User: Which surface of the target does this binder cover?

Reply: A patch of helices, loops and short stretches of strand, mostly near the C-terminus of bacterial 2-amino-4-hydroxy-6-hydroxymethyldihydropteridine diphosphokinase, an enzyme of folate synthesis. All structures and binding outcomes here are computed predictions, not measurements.

User: The target sequence is: MAKVFLSLGSNLGDRVMQLRQAVRAIADHEAVELVKSSSVYETEPVGDVPQQNFYNIVIEVTTDLSPHELLELAHTVERSLNRKRKLHWGPRTIDVDILLYNNSLINEEDLVIPHPEMLKRAFVLVPLLEIEPDIVLPRGEVALDYLHEVAGQKAEKIGSLV

The starting minibinder, 87 residues long, is: NKEVKKIIKKIMKAAKMAMKGKSPRKAMFNIAMELYELDKKDLKEIYKTVKKEYKKLKKKKGKKEKKGRKFLKKILKILKAMIKNMQ

Here is the predicted structure of the unmutated complex.
């Protein structure tokens, strides 16, 4: 079974409930086992469009799904939860990103692992380090050593998902 | 200041964990999150104190002291980066 880290984010509606539903949808898949979940962190949205703040978590799972099968599961969860919106083109309720899949290096048009933003964003790095402070990426990057790179990005712990 | 003294105690406790062969990494993360809440003046005060303790361990020869000063060096690197990024 593969060891996988996923980043989940929500900035619309009941953000805690959206994250809970997404985690449950992922963990209910027969080939997936939830191992750990981080606390919920509140972070400011990136970009120039006014939005409410994101709630972010990182989860660790084990899975027999291939990286592409796992990507399809992530997309399925996103589509399922985002369909509950009233507006077809409105803000998204949930984002699911693959951070790491074992020690794999994948660089494809639709799938890049390790995730290219994971060492650059506090909303990924902080919750990841909470659940796996010893993590080392496939190219040898010690994730904890990158914490100073995100020091200017606010990531506030607001509670646990459970 | 009470906040500074409290965090220095946590840093030194984590350094002792490293010297005993226990992983200080969860403590390092928790310390870093607390450092996020401090202003530049407090960070500089912590930096000065931790640097002094690092130099004390640098003078000693031994496996456990090497582990302790490696931990303190990582803390100093985080502090320096935080101070540099503040205005």
């Amino acid at each position: 079974m593969a060891k996988v880290f996923l980043s989940l984010g929500s900035n619309l509606g009941d953000r805690v409930m959206q994250l809970r539903q997404a985690v449950r949808a992922i963990a209910d898949h027969e080939a997936v086992e939830l191992v750990k979940s981080s606390s919920v962190y509140e972070t400011e949205p990136v970009g120039d469009v006014p939005q409410q703040n994101f709630y972010n978590i990182v989860i660790e799972v084990t899975t027999d799904l291939s990286p592409h099968e796992l990507l399809e599961l992530a997309h399925t969860v996103e589509r399922s939860l985002n369909r509950k919106r009233k507006l077809h083109w409105g803000p998204r309720t949930i984002d699911v990103d693959i951070l790491l899949y074992n020690n794999s290096l994948i660089n494809e048009e639709d799938l890049v692992i390790p995730h290219p933003e994971m060492l650059k964003r506090a909303f990924v790095l902080v919750p990841l380090l909470e659940i796996e402070p010893d993590i080392v990426l496939p190219r040898g990057e010690v994730a904890l050593d990158y914490l100073h790179e995100v020091a200017g990005q606010k990531a506030e712990k607001i509670g646990s998902l459970v | 200041n009470k906040e500074v003294k409290k965090i220095i105690k946590k840093i030194m406790k984590a350094a002792k964990m490293a010297m005993k062969g226990k992983s200080p990494r969860k403590a390092m993360f928790n310390i870093a999150m607390e450092l996020y809440e401090l202003d530049k003046k407090d960070l500089k005060e912590i930096y000065k104190t931790v640097k002094k303790e690092y130099k004390k361990l640098k003078k000693k020869k031994g496996k456990k002291e090497k582990k302790g000063r490696k931990f303190l060096k990582k803390i100093l690197k985080i502090l320096k980066a935080m101070i540099k990024n503040m205005q």

How does Met28 to Trp, in the binder's second helix, change affinity for the target?

Reply: The starting design, our first reference, has no reliable pose, so Met28's partners are unknown. The substitution probably lowers predicted affinity. The variant cannot be placed either, and only an improvement replaces the reference.

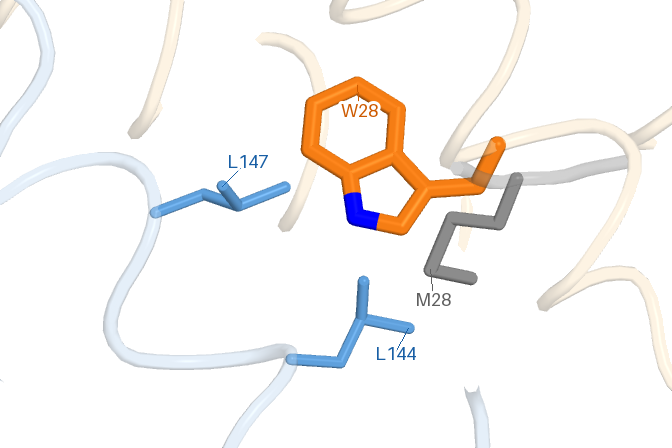
Met28 to Trp near target Leu144 and Leu147, with the old side chain gray, the new one orange and target residues blue. Each close-up shows one of several predicted models, with close polar atoms joined by dashes; the text goes by what most predictions agree on, which may be fewer bonds.

User: Is Phe29 to Tyr, next along that helix, an upgrade or a downgrade for binding?

Reply: A predicted downgrade. With neither pose settled, contacts cannot explain the cost of the added hydroxyl.

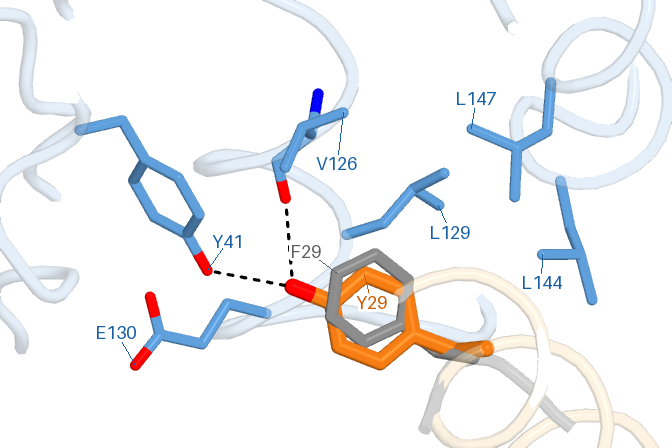
Phe29 to Tyr, with target residues including Val126, Leu129 and Glu130.

User: True or false: Phe29 to Leu would cost the binder some binding.

Reply: True, binding is predicted to fall. The pose remains uncertain, though both rounds suggest a preference for phenylalanine here.

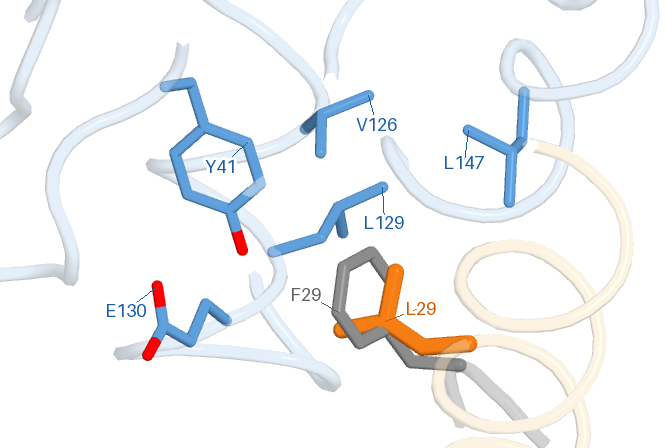
Phe29 to Leu, with target residues including Tyr41, Val126 and Leu129.

User: How does Ile78 to Thr, in the binder's fourth helix, change affinity?

Reply: It is expected to lower it. Threonine is smaller and more polar, but neither design has dependable contacts to interpret.

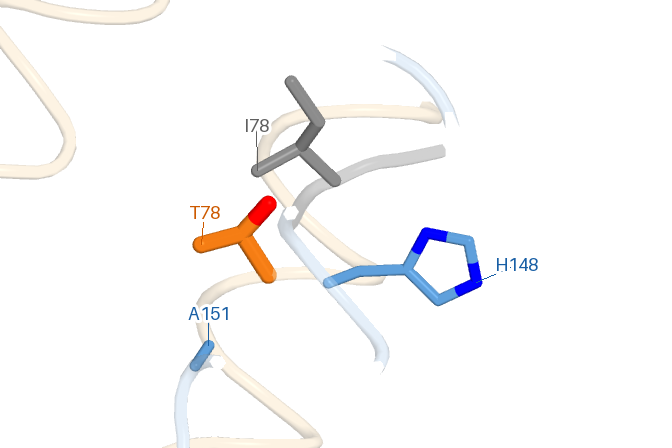
Ile78 to Thr, with target His148 and Ala151.

User: Is Ala32 to Tyr, in the second helix, an upgrade or a downgrade?

Reply: Ala32 has no assignable partners. The substitution is a large predicted upgrade and becomes the reference. The binder now has a credible pose, with Tyr32 against target Leu147. The ring plausibly anchors the helix on nonpolar surface that alanine cannot reach.

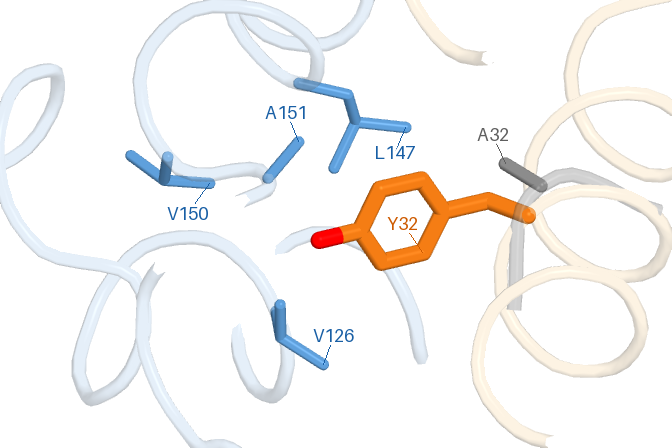
Ala32 to Tyr, with target Val126, Leu147, Val150 and Ala151.

User: True or false: Tyr36 to Lys, a turn further along, would cost some binding.

Reply: Tyr36 rests on target Ala155 and Glu156 and hydrogen bonds to the Ala155 backbone. False; predicted binding is retained, and the reference stays. Lysine bonds to the backbone of target Ala151 and Gln153 instead, which may compensate, while binder Met33 loses contact with target Tyr41.

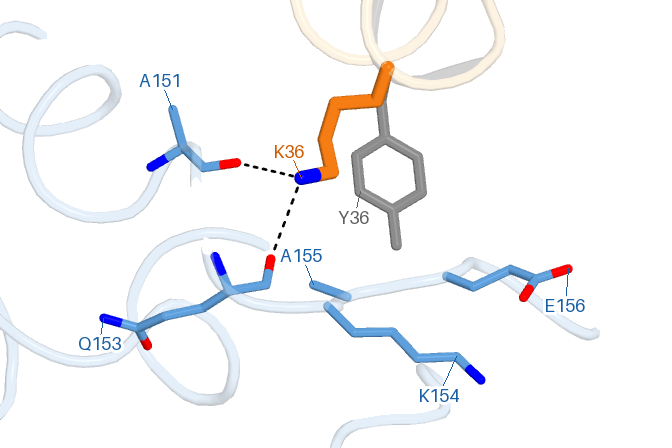
Tyr36 to Lys, with target residues including Ala151, Gln153 and Ala155.

User: How does Met28 to Asp change affinity?

Reply: In the reference, Met28 lies against target Leu144. Predicted affinity drops sharply. Aspartate still meets that leucine, amid contact shifts elsewhere, but probably pays for holding a charge against a greasy side chain. Since tryptophan also fares worse, methionine's moderate size and flexibility may matter too.

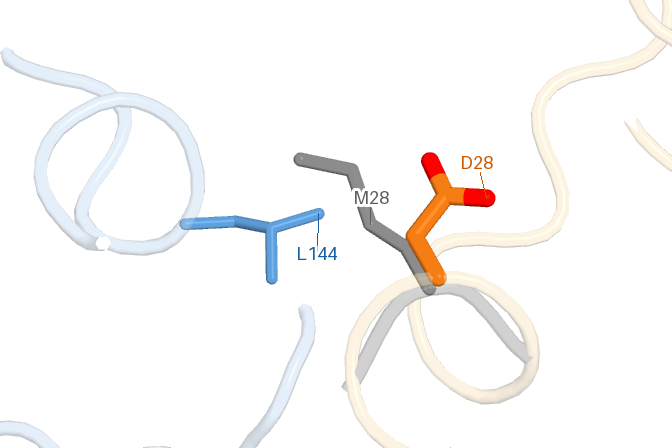
Met28 to Asp, with target Leu144.

User: Is Phe29 to Asp an upgrade or a downgrade?

Reply: Phe29 nestles against target Val126, Leu129 and Glu130. This is a large predicted downgrade, and the binder no longer docks convincingly. Aspartate likely sacrifices nonpolar packing and brings a like charge toward Glu130. Together with tyrosine and leucine, it suggests that the site prefers a plain aromatic ring.

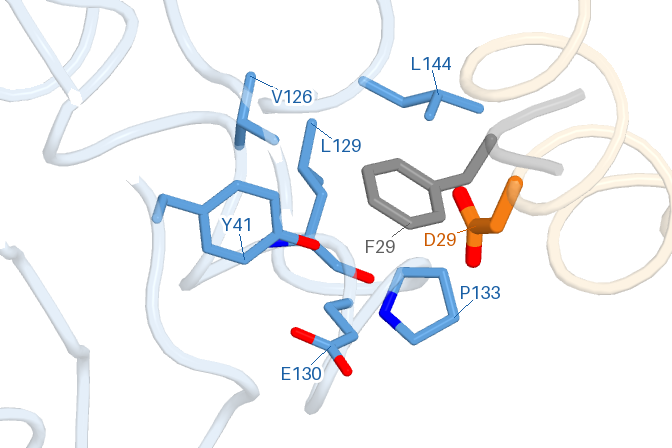
Phe29 to Asp laid onto the reference pose, with target residues including Val126, Leu129 and Glu130.

User: True or false: Ser23 to Asn, in a binder loop, would cost some binding.

Reply: Ser23 only grazes target Asp134. False; the design gains predicted binding and becomes the reference. Asn23 hydrogen bonds to Asp134, probably because its amide reaches further than serine's hydroxyl.

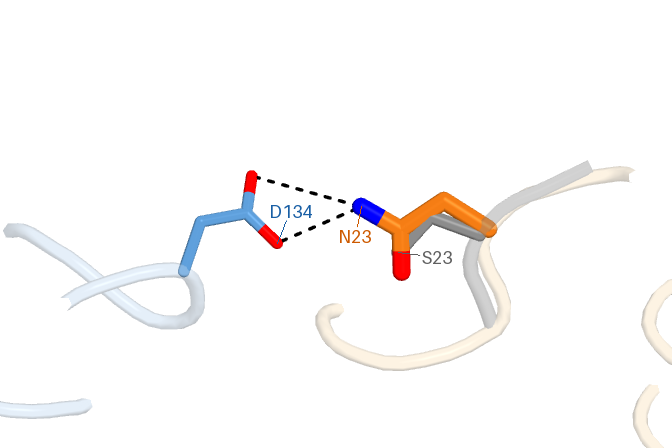
Ser23 to Asn, with target Asp134.

User: How does Ala81 to Gly, in the fourth helix, change affinity?

Reply: Ala81 sits against target His148. The substitution lowers modelled affinity. Glycine merely brushes target His148, Ala151 and Gly152; binder Met82 picks up target Ala151, while binder Met33 leaves target Tyr41. Removing the methyl group probably weakens both the packing and the helix.

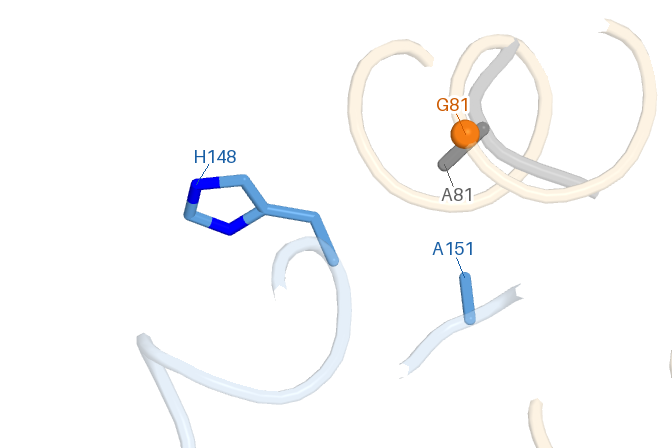
Ala81 to Gly, with target His148 and Ala151.

User: Is Lys74 to Glu, on the same helix, an upgrade or a downgrade?

Reply: Lys74 leans on target Asp145 and forms a salt bridge with it. The prediction is a downgrade. Glutamate puts a negative charge beside Asp145, likely turning attraction into repulsion. Binder Tyr32 gains contact with target Val126, but binder Ala81 loses target His148.

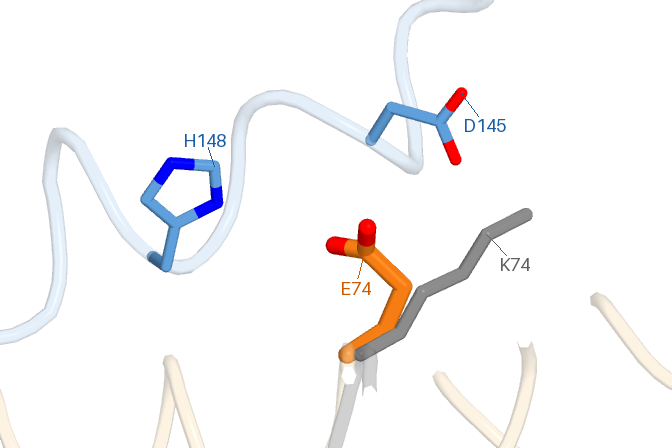
Lys74 to Glu, with target Asp145 and His148.

User: True or false: Arg25 to Ser, in the second helix, would cost some binding.

Reply: Arg25 touches target Asp134 and Leu144, making a salt bridge to the aspartate. False; predicted binding improves, and this becomes the reference. Serine hydrogen bonds to Asp134 and fits against target Pro133, although binder Met33 parts from target Tyr41. A short donor may suit this loop better than a long side chain that is costly to immobilize.

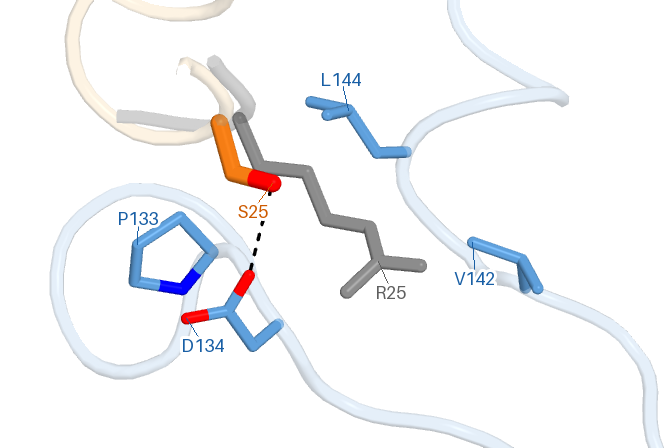
Arg25 to Ser, with target Pro133, Asp134, Val142 and Leu144.

User: How does Tyr36 to Met change affinity?

Reply: Tyr36 still contacts target Ala155 and Glu156. Computed affinity is about unchanged, so the reference stands. Methionine lies against target Lys154, and binder Met33 regains target Tyr41, perhaps offsetting the lost backbone hydrogen bond.

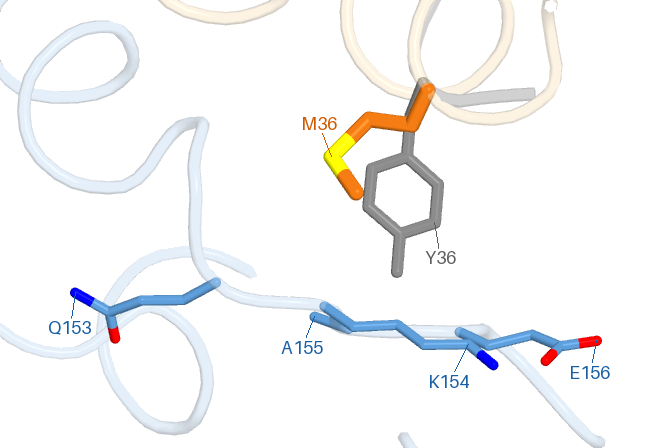
Tyr36 to Met, with target Gln153, Lys154, Ala155 and Glu156.

User: Is Tyr36 to Arg, replacing that same tyrosine, an upgrade or a downgrade?

Reply: Neither; it is a predicted sideways move, and tyrosine stays. Arginine hydrogen bonds to the backbone of target Gln153. This loop seems to offer several comparable contacts to long side chains.

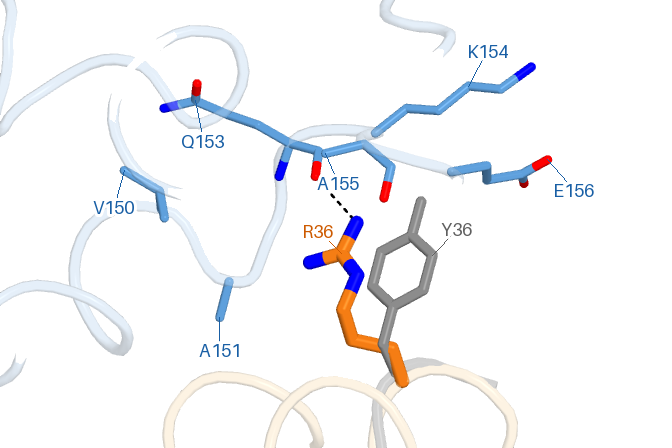
Tyr36 to Arg, with target residues including Gln153, Ala155 and Glu156.

User: True or false: Ile78 to Tyr would cost some binding.

Reply: Ile78 presses against target Leu147 and His148. True, and the predicted loss is large. Tyrosine keeps both partners, but contacts shift elsewhere: binder Phe29 gains target Leu144 and Leu147, binder Tyr32 gains Leu144, and binder Tyr36 stops packing against target Ala155. The bulky ring may push the binder into a poorer fit. With threonine also worse, this position seems to need both moderate size and nonpolar character.

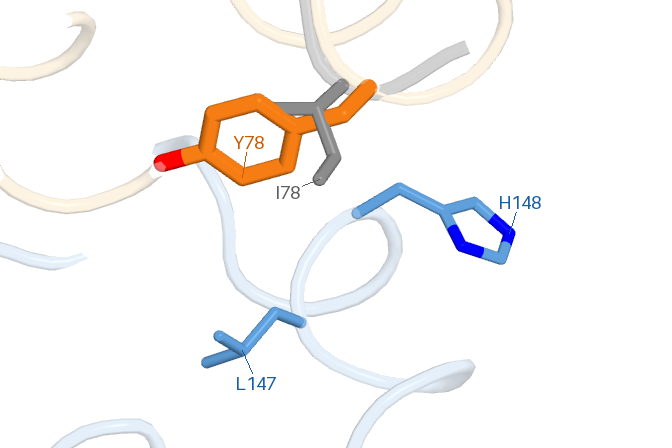
Ile78 to Tyr, with target Leu147 and His148.

User: Which design is best overall?

Reply: The one carrying Ala32 to Tyr, Ser23 to Asn and Arg25 to Ser. Its interface is confidently modelled, and its predicted binding is far better than the starting design's.

Its sequence is: NKEVKKIIKKIMKAAKMAMKGKNPSKAMFNIYMELYELDKKDLKEIYKTVKKEYKKLKKKKGKKEKKGRKFLKKILKILKAMIKNMQ

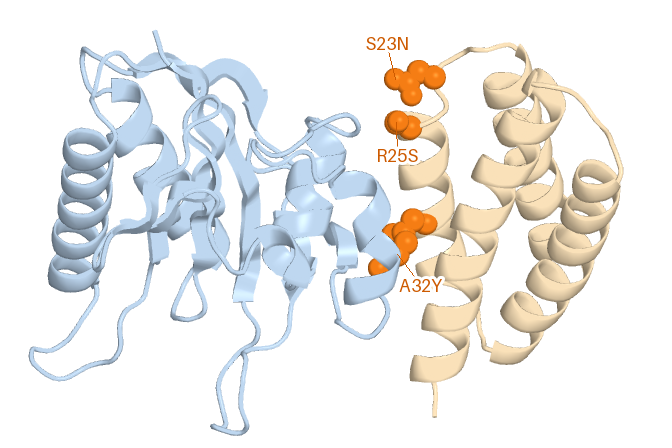
The final complex, with the target pale blue, the binder pale orange and the side chains that differ from the start as orange spheres.

User: What does this target want from a binder?

Reply: The predictions favor a closely fitted nonpolar core. On the binder's second helix, that means tyrosine at 32 against target Leu147, phenylalanine at 29 against target Val126, Leu129 and Glu130, and methionine at 28 against target Leu144. On the fourth helix, they favor isoleucine at 78 and alanine at 81 around target His148, with a positive charge at 74 facing target Asp145.

At binder positions 23 and 25, they favor the neutral hydrogen bond donors asparagine and serine, both paired with target Asp134. Position 36 is permissive, accepting tyrosine, lysine, methionine or arginine about equally.

They disfavor acidic side chains at binder positions 28, 29 and 74, glycine at 81, and large rings at 28 or 78. Even modest changes at 29 and 78 fare worse, though that evidence comes from designs whose poses are uncertain.